Design changes in a minibinder against an Oleidesulfovibrio anti-sigma factor antagonist

Target sequence: MGGLSVEQQGDILHLGVDGELTQQVVPAIRKQCDKLLEIGVFTHLVVDLSGVPFIDSSGIGLLVSINSRLKGGGKHMLLYRPSDQAVKTLDLVQLLDFFTIIHTEDELLTVVGS

Starting binder, 93 residues: SSSGLSKEELLEKVRRIIPKLPPEVLAFIISIILNIFKGKPLNAPPDYDFSDMSKEDLMDVVVFLVSKGISEDEFERIVDEAIRQAERRRAAQ

Backbone model:
């Protein structure tokens, strides 16, 4: 169904999404995220979107809700390597500047604490 | 110069109001906010379909978009217009 790859390196929790981020898969991914965010001890969540060719309104809603939950807990979310389609969709709904979007590991190190 | 709610007070008000609204109204609220950000009339047709979002996600998006630069006066007008649009859609069915 939908799935996450999960890895933590120090204070950074990495979530890799592979495949579409749409209405059909978002509920399963949200359930997995809820568990990780409930018990996780981290300062930054990196959502790796390099394996996501398409995102719809359900996917956008998921990213917004995760970001809001983390912000309320003093944590930060980063979107890593969103596809061209994802960037265009976020721009269309005026949410592009809401997220911290990075494309390289150097940018990640700069944002996290370098 | 103008008086009104601070940003934090406005967002607290928004969080109290939006759970009481049906998902259709929340979707219209989002569309109307986007019209404002693009300099369009409040009743312009939506550019994007939010109907597949859950109510919880719709509420999070509303709070977030309001935080980008919607004043209290604008929010009140947005809610009124969204309710009116939802009523017109229902009447047209």
């Amino acid at each position: 169904m939908g799935g996450l790859s999960v890895e933590q390196q120090g204070d950074i929790l990495h979530l890799g999404v592979d495949g579409e981020l749409t209405q059909q898969v978002v509920p399963a991914i949200r359930k997995q995220c809820d568990k990780l965010l409930e018990i996780g001890v981290f300062t930054h969540l990196v959502v790796d979107l390099s394996g996501v060719p398409f995102i719809d309104s359900s996917g956008i809603g998921l990213l917004v809700s995760i970001n809001s939950r983390l912000k309320g807990g003093g944590k930060h979310m980063l979107l890593y390597r969103p596809s061209d389609q994802a960037v265009k969709t976020l721009d269309l709904v005026q949410l592009l500047d809401f997220f911290t979007i990075i494309h390289t590991e150097d940018e990640l190190l700069t944002v996290v604490g370098s | 110069s103008s008086s009104g709610l601070s940003k934090e007070e406005l967002l607290e008000k928004v969080r109290r109001i939006i759970p009481k609204l049906p998902p259709e109204v929340l979707a219209f609220i989002i569309s109307i906010i986007l019209n404002i950000f693009k300099g369009k009339p409040l009743n312009a047709p939506p550019d994007y379909d939010f109907s597949d979002m859950s109510k919880e996600d719709l509420m999070d998006v509303v709070v977030f978009l309001v935080s980008k630069g919607i004043s209290e006066d604008e929010f009140e007008r947005i809610v009124d217009e969204a309710i009116r649009q939802a009523e017109r859609r229902r009447a047209a069915q």

The site on this anti-sigma factor antagonist was mostly helical. One stretch of the target supplied S57, S58, I60, G61, L62, V64, S65 and S68, and another supplied T89, L92, V93, L95, D97 and F98, with Q94 in a loop between them. Target R30 and the loop residues Q23, I55 and D56 completed the site. The binder met this surface with helix 2, helix 3 and the loop joining them. All the structures and binding outcomes here were predicted by computation, and none was measured.

1. The binder was modified through F37L, and its predicted affinity for the target held about steady. Binder F37, in helix 2, had rested against target Q94, and leucine did the same, although binder Y48 lost its contact with target L92. An aromatic ring seemed unnecessary at 37, but leucine offered no clear gain, so the starting design remained the running best.

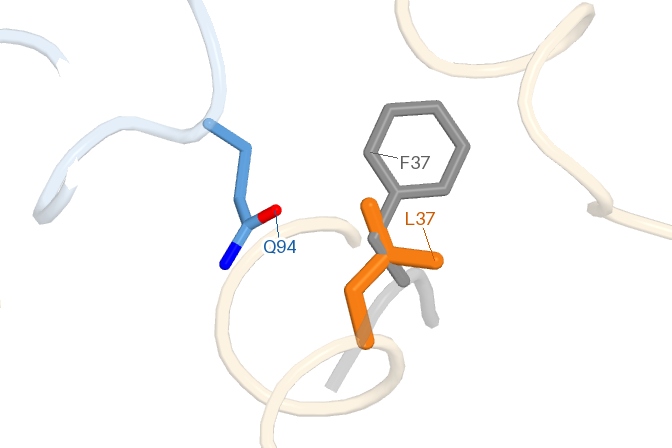
F37L beside target Q94, with the old side chain in gray, the new one in orange and target residues in blue. These views use one predicted model apiece and draw its polar contacts as dashes; the text counts only contacts that most of the models share.

2. Carrying L34F and D57L, the modelled complex appeared less stable than the running best. Binder L34, in helix 2, had lain against target V93 and Q94. Binder D57, in helix 3, had formed a salt bridge with target R30 and sat against target G61. The variant could not be placed reliably, so its new contacts were unknown. Leucine cannot pair with arginine's charge, and phenylalanine may have been too bulky at 34, but either change could have been responsible. Neither was kept.

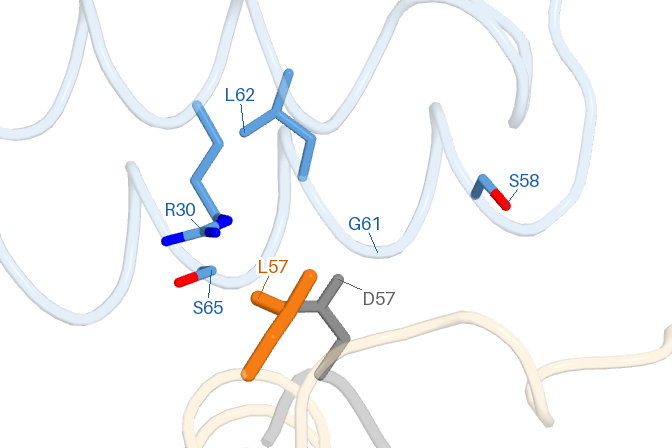
D57L with target R30, S58, G61, L62 and S65.

3. The S54E variant was built from the running best, and it was predicted to be the stronger binder. Serine at this binder loop position had made no steady contact with the target, while glutamate just reached target R30. Extra negative charge near that arginine may have helped, though so faint a contact did not fully explain the gain. S54E was carried forward.

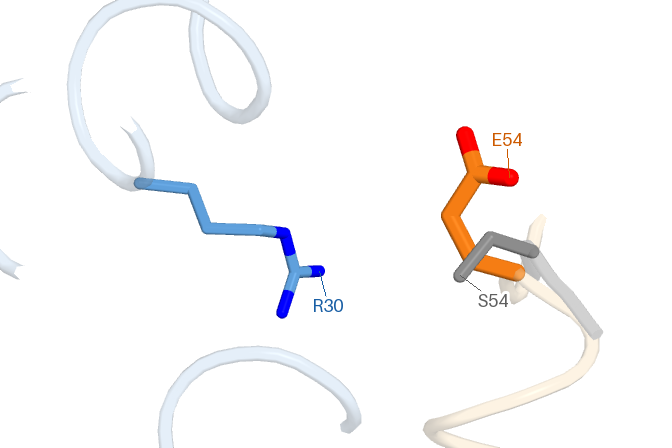
S54E and target R30.

4. Versus the running best, the variant with D57T and F64Y was expected to be a far weaker binder. Both positions were in binder helix 3. D57 had paired with target R30, touched target G61 and hydrogen bonded to target S65, while F64 had lain against target L95 and F98. No dependable binding arrangement emerged. Threonine removes the charge and branches close to the backbone, whereas tyrosine keeps the ring, so D57T was the likelier cause, although this pair could not establish that. Both were discarded.

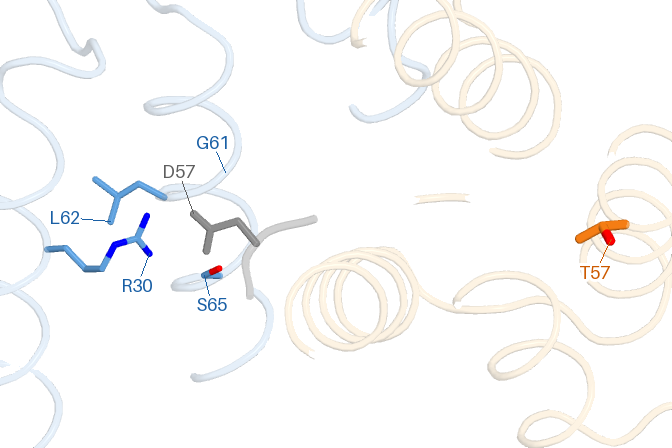
D57T with target R30, G61, L62 and S65, the variant laid onto the earlier design's pose.

5. With F37L and Y48H, the binder's computed affinity fell sharply. Binder F37 had touched target Q94. Binder Y48, in the loop, had hydrogen bonded to the backbone of target S57 and nestled among target S57, I60, T89, L92 and V93. The variant's position on the target was uncertain. Since F37L alone had made little difference, suspicion fell on Y48H: a smaller, more polar ring would probably neither fill that space nor reach the same backbone partner. The running best stayed as it was.

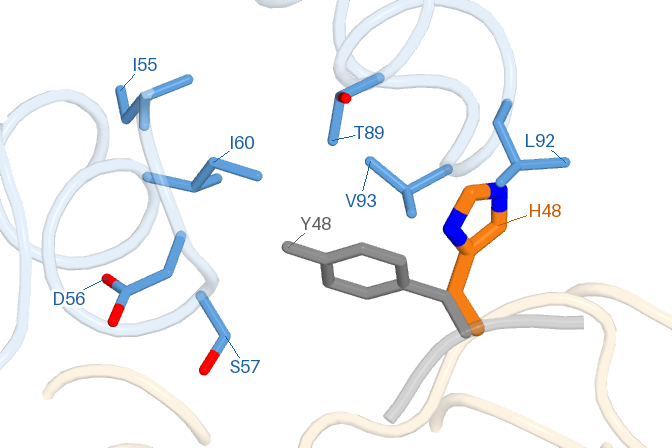
Y48H among target I55, D56, S57, I60, T89, L92 and V93, the variant superposed on the earlier design's pose.

6. Carrying K38R, the predicted complex appeared about as stable as the running best. Binder K38, in helix 2, had donated a hydrogen bond to the backbone of target L92. Arginine preserved that bond and also leaned against L92, with no evident benefit. Either long, basic side chain seemed able to do the job, and lysine was retained.

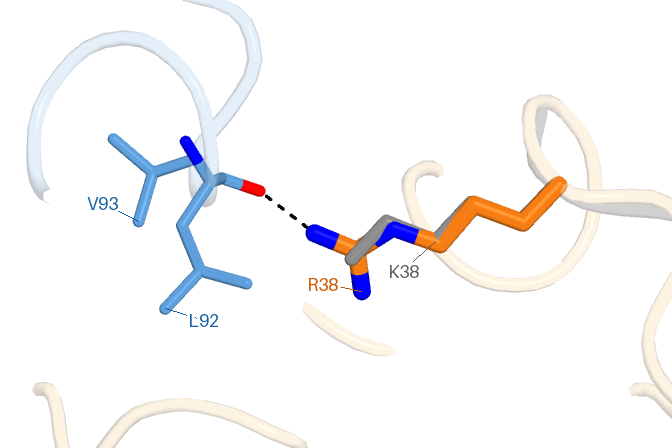
K38R next to target L92 and V93.

7. The variant combining Y48L and E54F was built from the running best, and it was modelled as the weaker binder. In the binder loop, L48 still touched target S57 and V93, but it lacked tyrosine's hydrogen bond and its contacts with target I60, T89 and L92. F54 grazed target R30 as glutamate had, without the complementary charge.

   Elsewhere, binder D49 gained a backbone hydrogen bond to target S57, and binder D52 was no longer close to the like charge of target D56. However, binder M53 lost contact with target I60, and binder K68 lost a hydrogen bond to target Q94. The poorer fit at 48 was a plausible cause, but its effect could not be separated from that of E54F. Neither change was kept.

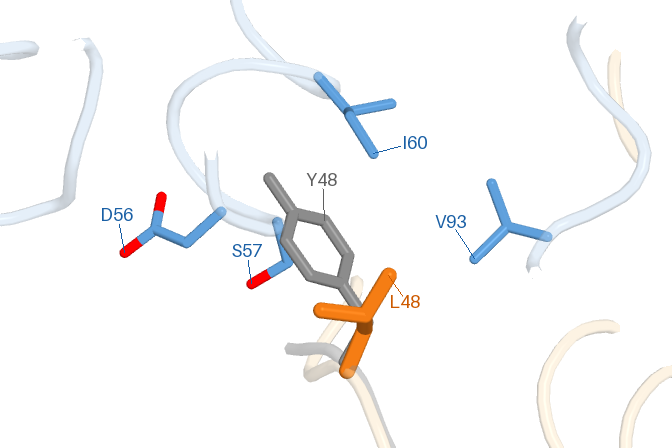
Y48L with target D56, S57, I60 and V93, the old binder laid onto the new pose.

8. Versus the running best, the M53Q variant was predicted to bind far more weakly. Binder M53, in the loop, had lain across target S57, I60 and G61, and with glutamine there was no trustworthy model of the complex. The two side chains are similar in length, so polarity was the likely problem. An amide is costly to bury against isoleucine and glycine unless it finds hydrogen bond partners. Methionine stayed.

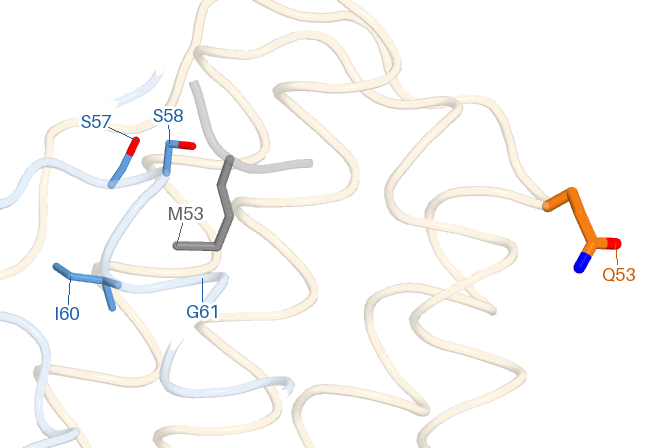
M53Q with target S57, S58, I60 and G61, the variant overlaid on the earlier design's pose.

9. The binder was modified through D57G and D60E, and its expected affinity dropped steeply. In binder helix 3, both aspartates had hydrogen bonded to target S65, and D57 had also met target R30 and G61. The variant did not settle into a reliable placement. Glycine removes the salt bridge and tends to loosen a helix, while glutamate extends the charge at 60 farther out. Either could have contributed, and both were dropped.

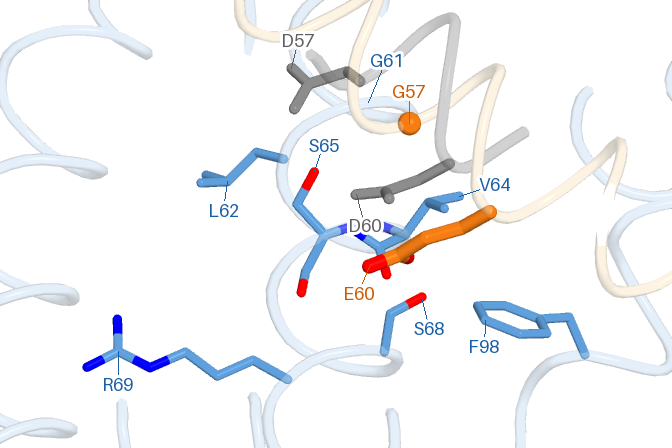
D57G and D60E with target G61, L62, V64, S65, S68, R69 and F98, the variant laid onto the earlier design's pose.

10. Carrying Y48R, the computed complex appeared far less stable than the running best. Tyrosine at this binder loop position had combined a hydrogen bond to the backbone of target S57 with close contact against target I60, T89, L92 and V93. Where the arginine variant would sit was unclear. Arginine can donate hydrogen bonds, but its charge probably suited this largely nonpolar pocket poorly. Tyrosine was retained.

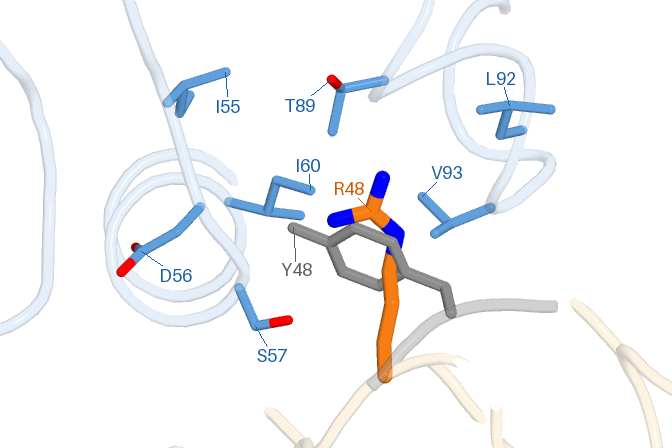
Y48R among target I55, D56, S57, I60, T89, L92 and V93.

11. The D57Q variant was built from the running best, and it was predicted to be much the weaker binder. No convincing arrangement replaced the one in which binder D57 had met target R30, G61 and S65. This change isolated position 57 in helix 3. Glutamine can still hydrogen bond, but it is neutral and longer, which suggested that aspartate's charge, its compact size or both mattered. Aspartate stayed.

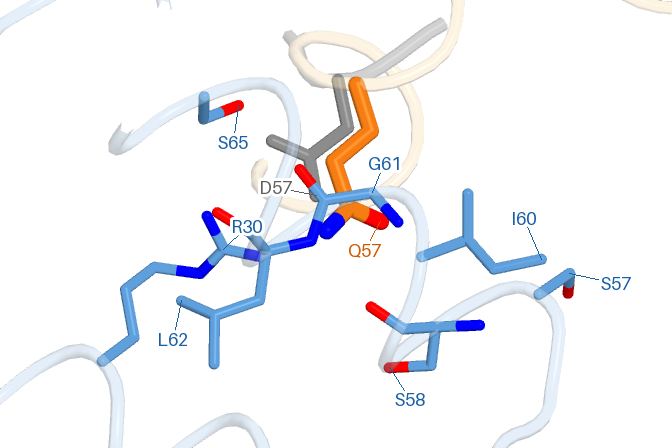
D57Q with target R30, S57, S58, I60, G61, L62 and S65, the variant superposed on the earlier design's pose.

12. Versus the running best, the variant with D47E and F64Y was expected to be the stronger binder. In the binder loop, D47 had only brushed target L92, whereas the longer glutamate settled against it. In helix 3, Y64 kept phenylalanine's contacts with target L95 and F98. Binder K68 lost a salt bridge to target D97, yet the design improved overall. Better reach at 47 or the added hydroxyl at 64 could have helped, so neither took sole credit. The result also pointed further toward D57T as the trouble in variant 4. Both changes were carried forward.

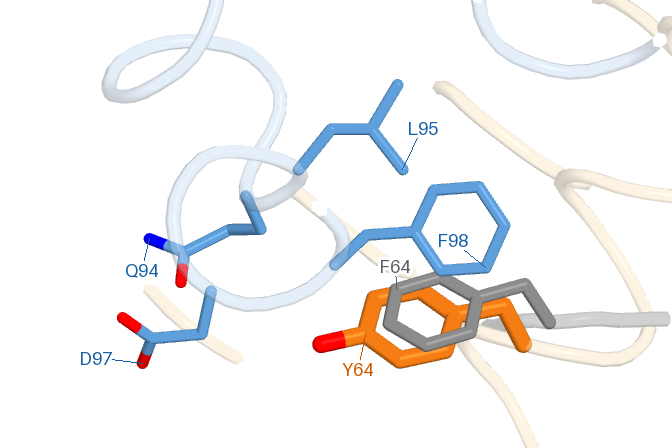
F64Y with target Q94, L95, D97 and F98.

13. With V61A, the binder's modelled affinity fell a long way. Binder V61, in helix 3, had fitted against target V64 and L95, and the alanine variant could not be positioned with confidence. Alanine suits helices well, so the likelier explanation was a gap left against those nonpolar target residues. Valine was kept.

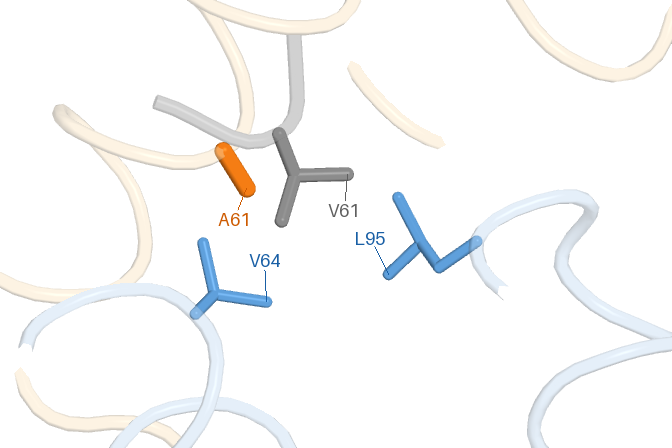
V61A beside target V64 and L95.

14. Carrying D60L, the predicted complex appeared far more stable than the running best. Binder D60, in helix 3, had by now only skimmed target V64, S65 and S68. Leucine made firm contact with the same residues, and binder M53 gained a backbone hydrogen bond to target S57. Despite its serines, this patch seemed to prefer a nonpolar cover to a poorly paired charge. Leucine's greater tendency to form helices may also have helped. D60L joined the running best.

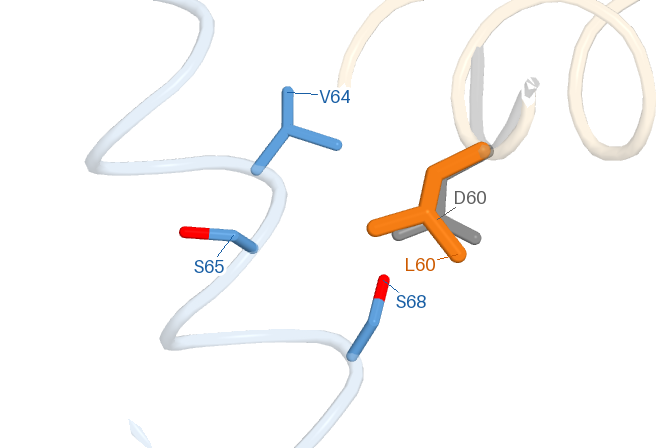
D60L against target V64, S65 and S68.

15. The Y64F variant was built from the running best, and it was computed to be the weaker binder. In this design, Y64 in binder helix 3 had both rested on target L95 and F98 and hydrogen bonded to the backbone of F98. Phenylalanine kept the nonpolar contacts and touched target D97, but could not make that bond. Binder L65 gained contact with target Q94, and binder K68 regained its salt bridge with target D97, without making up the loss. This reversal isolated the hydroxyl and suggested that its backbone bond was useful. Tyrosine stayed.

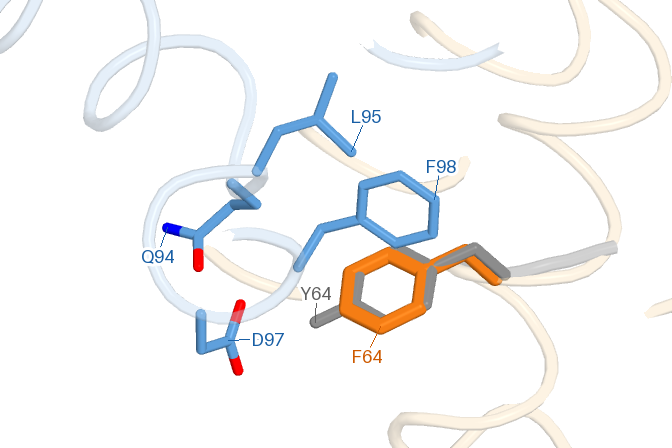
Y64F with target Q94, L95, D97 and F98.

16. Versus the running best, the variant with L34K and D57P was predicted to be a far weaker binder. In binder helix 2, K34 touched target L92 and Q94, losing leucine's contact with target V93. In helix 3, P57 still sat against target G61 but had no salt bridge to target R30. Binder K38 also lost its hydrogen bond to the backbone of target L92, and binder D52 lost its bonds to target Q23 and S57. A charge in a nonpolar spot, the missing ion pair and proline's strain on a helix were all possible causes. Neither change was kept.

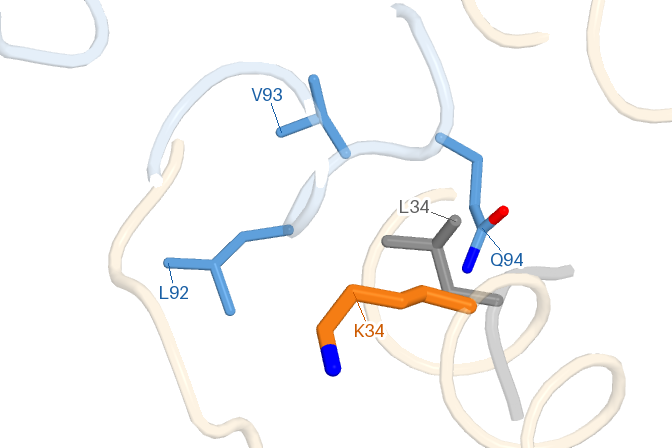
L34K with target L92, V93 and Q94.

The best design overall was variant 14, which carried D47E, S54E, D60L and F64Y. It had a confidently modelled interface and was predicted to bind far better than the start.

Final sequence: SSSGLSKEELLEKVRRIIPKLPPEVLAFIISIILNIFKGKPLNAPPEYDFSDMEKEDLMLVVVYLVSKGISEDEFERIVDEAIRQAERRRAAQ

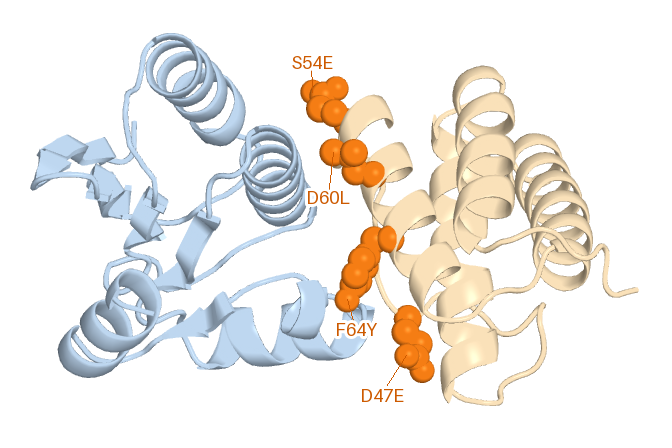
The whole final complex, with the target in pale blue, the binder in pale orange and the side chains that differ from the start as orange spheres.

For this target, the predictions favored a nonpolar core anchored by well-placed polar groups. In the binder loop, they favored Y48, filling the pocket by target I60, T89, L92 and V93 while bonding to the backbone of target S57, and nonpolar M53 over target I60 and G61. In helix 3, they favored a short acid at 57 facing target R30, L60 and V61 around target V64, and Y64 on target L95 and F98 with its hydroxyl reaching the backbone.

At the binder's edges, glutamate at 54 was favored over serine, while E47 and L34 were supported only by paired changes. Position 37 accepted phenylalanine or leucine, and 38 accepted lysine or arginine. Binder F50, D52 and K68 also contacted the target but were never varied. The predictions argued against putting a charge at 48 or an amide at 53, shrinking 61, returning to aspartate at 60, removing the hydroxyl at 64, or giving up the aspartate at 57.